User: The target is a DUF2213 domain-containing protein.

Target sequence: MTIDAAFTPTSRTRTPEGYLCVKGIAARTGVYQYVSTELDLPGPARIVNVYKPAEELFSPESMATYVDKDVTNDHPEDLVDSTTFREVSVGHVRGVEQDGENLVVDMIIKDQSAIDDIESGKAELSPGYTAEYVEEPGVAPGGQSYEYTQRTILNNHMAVVEAARAGKVARIFDHKPKGTPTMATRKLFLDSNKTLSVVLDEEQAVIVEDGIAKLMKSLDEANERADKAEATKDEAEEKLEEAKKATSDAAIGVRVKQTLDTIASASKIVKNFDSKGLVSPLEIKRAALTQLKPTRDWAGKSEAYITAAFDSAEEDAKETNDEDDDEDAQATKDSLAGLAKDLKNRPKLTNDGSDAYNKFLRGEK

Starting binder: MSILDDMVRDYERRKRGESSRGRGMQRFYDTLRRNPELLAVYLVFSELMYEAKSPEAERRIIEATRKLLEQL

Folding the sequences together gives this model.
């Protein structure tokens, strides 16, 4: 646990205007526990150890960023700048110094409500700052291991808060169980790899274990339904794609060619052949045979019978016929009009089968 | 604002690529640091939301988390 030492001004003075002049500890070197999501690290939430090295915290560049910065009463919604300061500033930092492992700030507080809060015990300091979190595993001088290092620490403001930690320190796992400091406790692992754990009293541990089991069961059931729905969707999309292939431009082109070839053949068999807007090769053959031999009943004959009869008639016409090509053109025109209607009326295919802050803190304003 | 509302807001902001900045989010993380039982719930909530395959799964995790938090 890193506790900001309680704000302990060695003297509090007032200006003639009633402003409060005071010093306090703003930050301290060391290793602190953070939740990964607080640092905008990728993946699900986990606990990370972060080192605040003295060379970064006390660098001249970082320390200079505290001077002249606004003091606020609680943290504002956003970083403080020229467009927001008037609404949130209650004073400013006048100076900064290193005292051992501590960064000490000298402040003037001008707002009477903030002064009253401070004098009533609201005296902890929480800097609002940006930093780069660099994956640099190591062991701090005190022997604590860490995974990340804070670098390029740039201060924006200084908040006065009811409870704070120097920098963004969490000794989350060093807090005693709430309300029961002497109760029996146990370590509860939250994952199968035993990489996430908390220490709870036994009553809390039982509740959390049962709740986690119910949460995991709920997820498993919902994911199983989603997997089944995805498989059903994939099957439907596959069937839709097959239907699209059957009605594709290439497939339509093949049918158009078949229709035109059949009309051409029928026109060789029957002078003045009238396709009557038919587009089916079988229907065109049947119509040609009906016009050639109207006393026969072609309507009840099978496709094989019609095809054979048409092929025979075509062979016979080939031996005896000098063509009148103007009539072929008219029959072709009528059949193309029929195809145009079918293309206009074809089913329309459808394919439906049914998250900012660290950039701002780092100065990406 | 409930702690569950903060957990959901944290998840949604991360999906949008937004940073953790702002007083509401800082208060949320401070609360987790002070209350290890809430931190335990959050760590599991985050893992399970990350593994969720559908909006229905997300809603069930949120509701089950609400019930757990009510016992604490």
């Amino acid at each position: 646990m890193t506790i900001d030492a309680a704000f302990t001004p060695t003297s509090r003075t007032r200006t003639p205007e009633g402003y409060l002049c005071v010093k306090g500890i703003a930050a301290r070197t060391g290793v602190y526990q953070y939740v990964s999501t607080e640092l905008d690290l990728p993946g699900p939430a986990r606990i990370v150890n972060v080192y605040k090295p003295a060379e970064e915290l006390f660098s001249p560049e970082s320390m200079a960023t505290y001077v002249d910065k606004d003091v606020t009463n609680d943290h504002p919604e956003d970083l403080v700048d020229s467009t927001t300061f008037r609404e949130v500033s209650v004073g400013h930092v006048r100076g900064v110094e290193q005292d051992g492992e501590n960064l000490v700030v000298d402040m003037i507080i001008k707002d009477q409500s903030a002064i009253d809060d401070i004098e009533s015990g609201k005296a902890e300091l929480s800097p609002g700052y940006t930093a780069e979190y660099v994956e640099e595993p190591g062991v701090a001088p005190g022997g604590q291991s860490y995974e990340y290092t804070q670098r390029t620490i740039l201060n924006n403001h200084m908040a006065v808060v009811e409870a704070a930690r120097a920098g963004k320190v969490a000794r989350i796992f060093d807090h005693k169980p709430k309300g029961t400091p002497t109760m029996a406790t146990r370590k509860l692992f939250l994952d199968s790899n035993k990489t996430l754990s908390v220490v709870l009293d036994e009553e809390q541990a039982v509740i959390v274990e049962d709740g986690i089991a119910k949460l995991m069961k709920s997820l498993d059931e919902a994911n199983e339904r989603a997997d089944k729905a995805e498989a059903t969707k994939d099957e439907a999309e596959e069937k839709l794609e097959e239907a699209k292939k059957a009605t594709s431009d290439a497939a339509i082109g093949v049918r158009v060619k078949q229709t035109l070839d059949t009309i051409a053949s029928a026109s060789k068999i029957v002078k003045n052949f009238d396709s009557k807007g038919l587009v089916s090769p079988l229907e065109i053959k049947r119509a040609a045979l009906t016009q050639l031999k109207p006393t026969r009943d072609w309507a009840g004959k099978s496709e094989a019978y019609i095809t054979a009869a048409f092929d025979s008639a075509e062979e016979d016409a080939k031996e005896t016929n000098d063509e009148d090509d103007d009539e072929d053109a008219q029959a072709t025109k009528d059949s193309l009009a029929g195809l145009a209607k079918d293309l206009k009326n074809r089913p329309k295919l459808t394919n439906d089968g049914s998250d900012a802050y660290n950039k701002f803190l780092r100065g990406e304003k | 604002m409930s702690i569950l509302d903060d957990m959901v807001r944290d998840y949604e902001r991360r999906k949008r690529g937004e940073s953790s900045r702002g007083r509401g989010m800082q208060r949320f993380y401070d609360t987790l640091r002070r209350n290890p039982e809430l931190l335990a719930v959050y760590l599991v909530f985050s893992e399970l939301m990350y593994e969720a395959k559908s909006p229905e799964a997300e809603r069930r995790i949120i509701e089950a988390t609400r019930k757990l938090l009510e016992q604490l």

Reply: All structures and binding outcomes here are model predictions, not experimental findings.

User: In the first trial, does the binder gain or lose affinity with E18M and E37K?

Reply: It is predicted to lose affinity, so the starting design stays. Binder position 18 gives up a marginal contact with target D40, while K37 still lies against target Q204. The pose shifts, and binder R13 loses its bonds to target T37 and D40. Neither edit can be blamed alone.

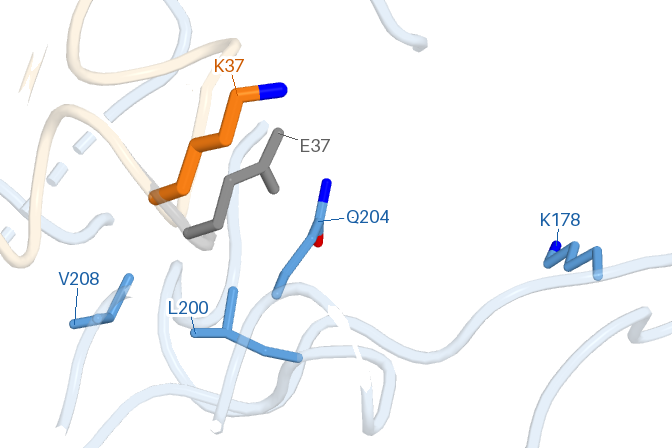
E37K near target L200, Q204 and V208, with the old side chain gray, the new one orange and target residues blue. The close-ups each come from a single predicted structure, whose polar contacts are dashed; the description keeps to bonds found in a majority of the models.

User: Is A64E, in the binder's fourth helix, expected to keep, gain or lose binding?

Reply: It is likely to gain binding, and is carried forward. Like alanine, glutamate rests against target L215, and binder R60 gains a hydrogen bond to target S218. The longer side chain may suit this partly polar edge.

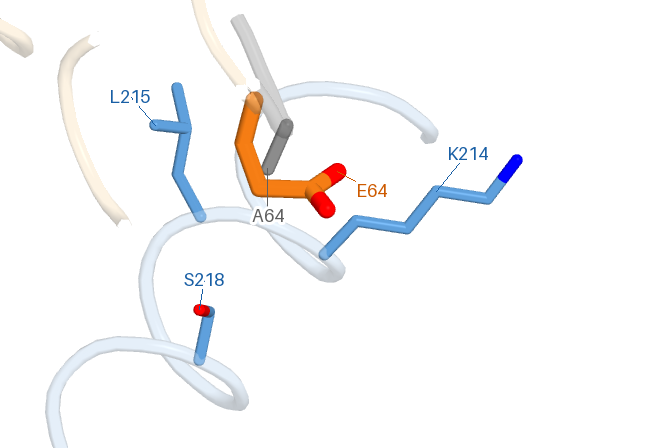
A64E beside target K214, L215 and S218.

User: Do L48Y and Q71R leave the target bound more firmly than the best design so far does?

Reply: About as firmly, by prediction, so neither is kept. In the binder's third helix, tyrosine covers target L215, M216 and L219 as leucine does. Binder R71 retains target I207 and adds a salt bridge to target D210, perhaps offset by the like charge of target K214.

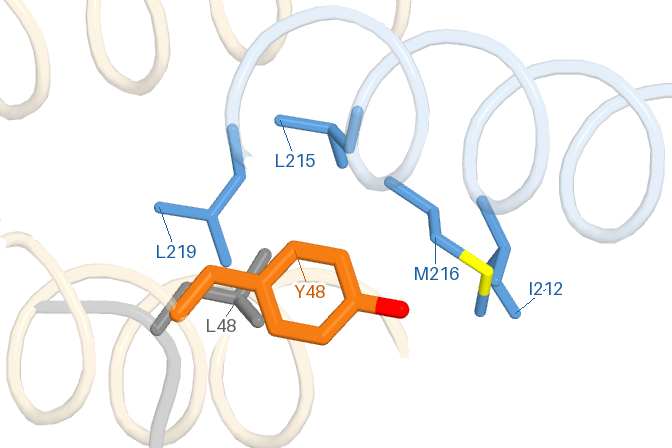
L48Y among target I212, L215, M216 and L219.

User: Does Y29F, in the second helix, gain or lose affinity?

Reply: Neither, in the prediction, and tyrosine stays. The ring still meets target V35, T37 and E38, so the lost hydrogen bond to target T37 seems dispensable.

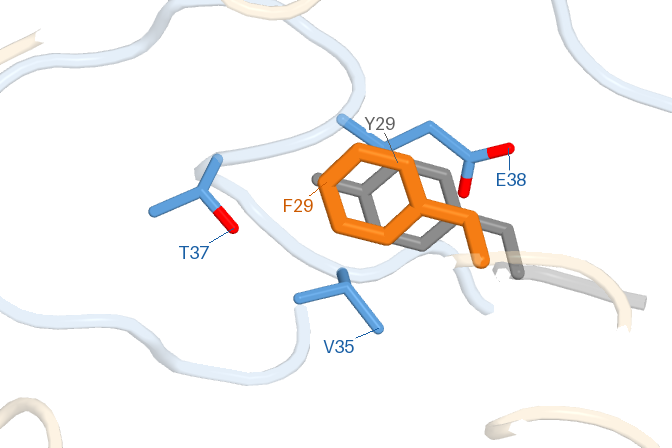
Y29F beside target V35, T37 and E38.

User: What is expected of binding with I61A and Q71V?

Reply: A likely loss, so both are dropped. In the fourth helix, binder I61 sits against target L219, whereas alanine only grazes target L215. Binder V71 keeps the contact with target I207. Lost hydrophobic packing at 61 is a plausible cause, though untested alone.

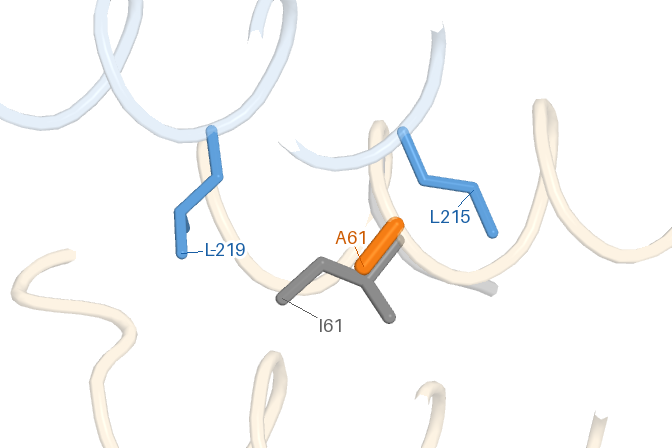
I61A near target L215 and L219.

User: Is the target held more firmly with S20A and Q26L?

Reply: Yes, more firmly in the model, and both are carried forward. Binder loop position 20 loses its side-chain hydrogen bond to target D40 but keeps the backbone one. Binder position 26 leaves target M1 and I3 and, along with binder M25, bonds backbone to backbone with target E77. The pair may help seat the second helix against that target loop.

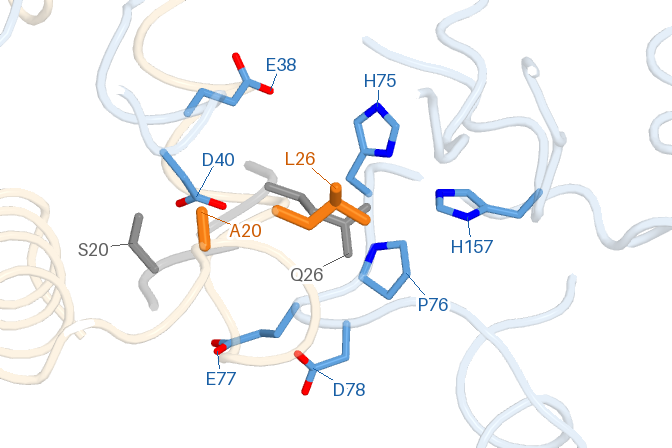
Q26L and S20A with target D40, H75, E77 and D78.

User: Do A20L and R34H raise or lower affinity?

Reply: Predicted affinity is about level, so neither is adopted. Binder L20 keeps the backbone bond to target D40, which needs no particular side chain. Ending the second helix, binder H34 trades target V161 for contact with target A164 and a hydrogen bond to target E124.

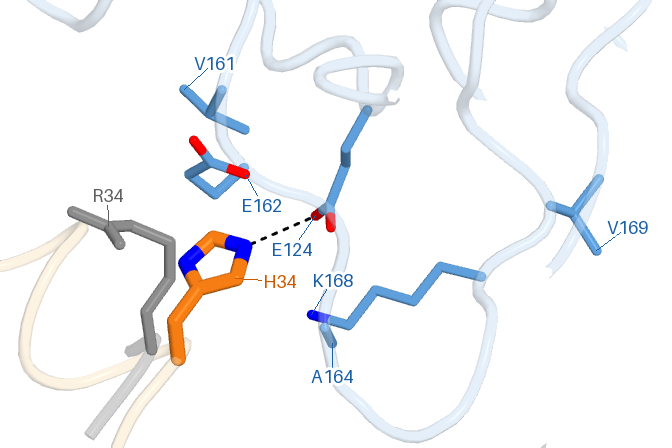
R34H near target E124, V161 and A164.

User: Should L26Q with L68Q keep, gain or lose binding?

Reply: A large loss is likely, and both are discarded. Binder L68, in the fourth helix, lies against target G211, I212 and L215, but glutamine finds no stable partner. The pose shifts, and binder position 26 loses its backbone bond to target E77. A polar amide probably suits the hydrophobic patch poorly, though the reversal at 26 may also contribute.

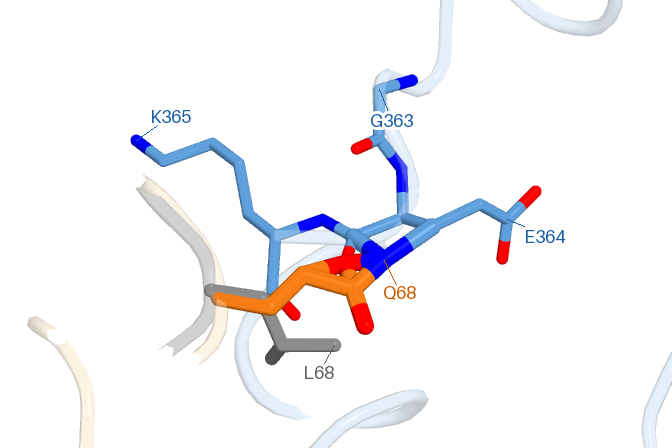
L68Q near target G363, E364 and K365, with the old binder overlaid on the new pose.

User: Do R14M and R21Q give a firmer hold?

Reply: Yes, a firmer one is predicted, and both join the best design so far. In the first helix, binder position 14 exchanges hydrogen bonds to the backbone of target L41 and G43 for packing against target P42, while retaining target T37. Binder loop position 21 loses its bonds to target Y129 and Y133, only brushing target L79 and T130. Methionine may fit the proline's nonpolar ring well, but neither edit is isolated.

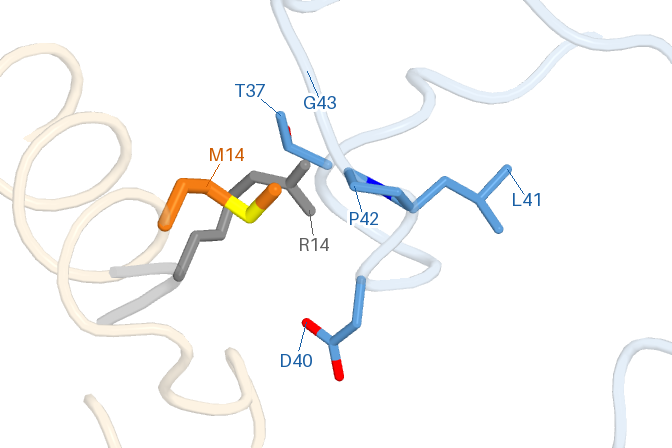
R14M beside target T37, L41, P42 and G43.

User: Does affinity rise or fall with S46A and L48M?

Reply: Predicted affinity falls sharply, so neither is kept. Binder A46 still touches target A45 but loses serine's hydrogen bond to its backbone. The pose shifts, and binder M48 has no lasting contact, leaving target L215, M216 and L219. Methionine is hydrophobic too, so either its flexibility or the missing serine bond could be responsible.

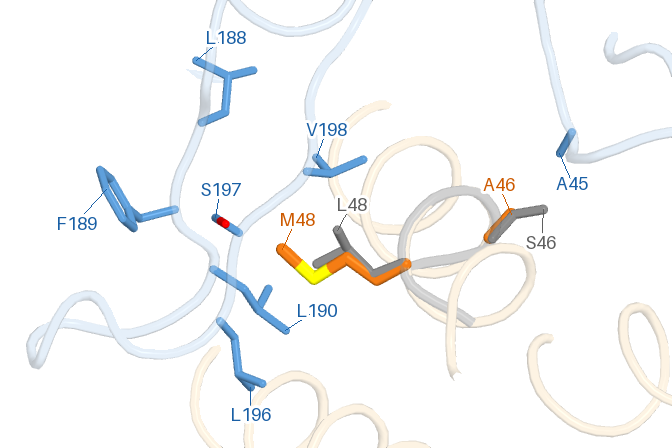
L48M and S46A near target A45, L190 and L196, with the old binder overlaid on the new pose.

User: How is binding expected to fare with R34E and A40R?

Reply: It is likely to weaken, and both are dropped. Binder E34 loses arginine's contacts with target V161 and E162, possibly through charge repulsion. Binder A40, in the third helix, nestles against target L190 and V198, whereas arginine meets target F360 and L361 in a shifted pose. It may be too bulky for the original spot.

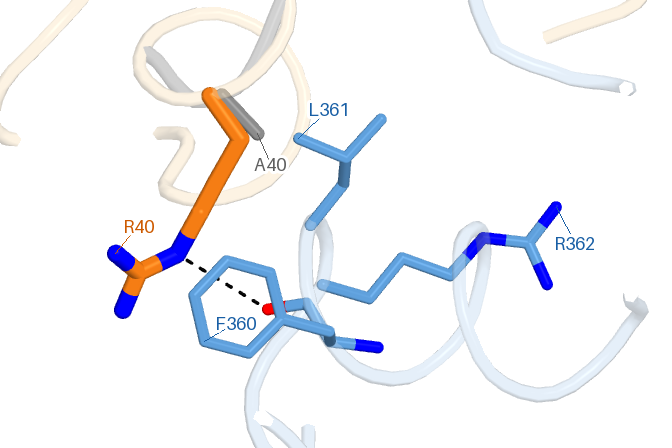
A40R near target F360, L361 and R362, with the old binder overlaid on the new pose.

User: Is the target bound more firmly with G22T and L48R?

Reply: No, far less firmly by prediction, so neither stays. Binder loop position 22 moves from grazing target D78 to grazing target E77. Binder R48 only skims target L219, and the pose shifts. A charge probably suits this hydrophobic patch badly, although losing glycine's flexibility could also matter.

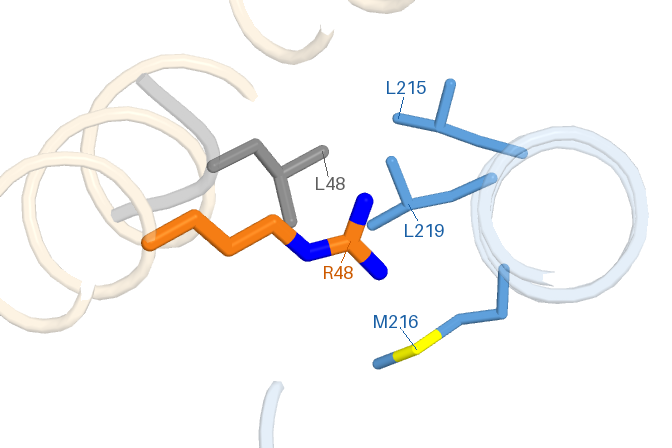
L48R near target L215, M216 and L219.

User: Do M14I and S54L gain or lose affinity?

Reply: A large loss is predicted, and both are set aside. Before the edits, binder M14 lies against target T37 and P42, and loop residue S54 just reaches target A222 and A226. The variant has no reliable pose, so contacts cannot explain the result.

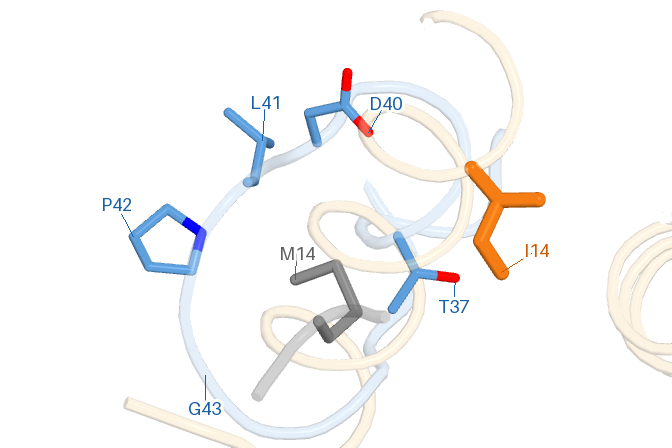
M14I near target T37 and P42, with the variant overlaid on the earlier design's pose.

User: Is Y29T expected to keep, gain or lose binding?

Reply: It is likely to keep it, and the edit is not adopted. Threonine retains target E38 but loses target T37, suggesting that binder position 29 needs no aromatic ring.

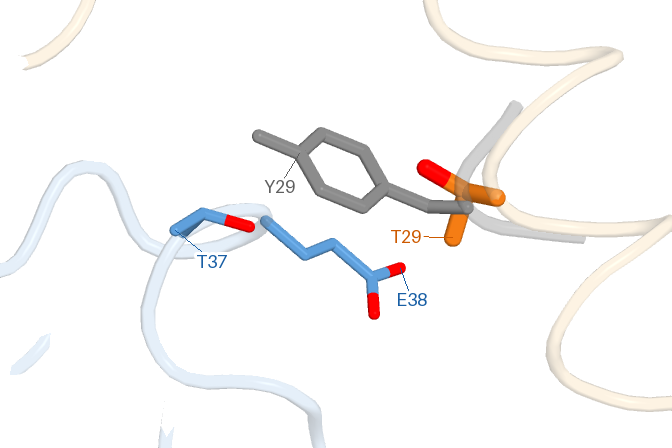
Y29T beside target T37 and E38.

User: Which design is best overall, and what does this target want?

Reply: The best carries R14M, S20A, R21Q, Q26L and A64E, and is predicted to bind far better than the start.

Final binder: MSILDDMVRDYERMKRGESAQGRGMLRFYDTLRRNPELLAVYLVFSELMYEAKSPEAERRIIEETRKLLEQL

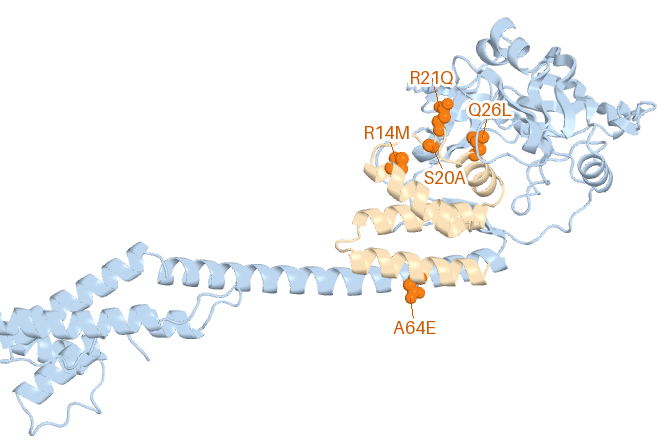
The final complex, with the target pale blue, the binder pale orange and side chains differing from the start as orange spheres.

The predictions favor hydrophobic side chains along the target helix spanning I207 to L219: leucine or tyrosine at binder 48, isoleucine at 61 and leucine at 68, with glutamate at 64 on the edge. They also favor a small residue at binder 40 against target L190 and V198, and serine at 46 bonding to target A45.

On the target's loops, they favor binder M14 against P42 and backbone hydrogen bonds from binder residues 23 to 26 to E77 and D78, with leucine at 26. Binder positions 20 and 29 tolerate varied side chains, and 34 accepts arginine or histidine.

The edits to avoid are arginine or methionine at binder 48, alanine at 46 or 61, glutamine at 68, arginine at 40, glutamate at 34 and isoleucine at 14. Each comes paired with another edit, so its individual role remains an inference.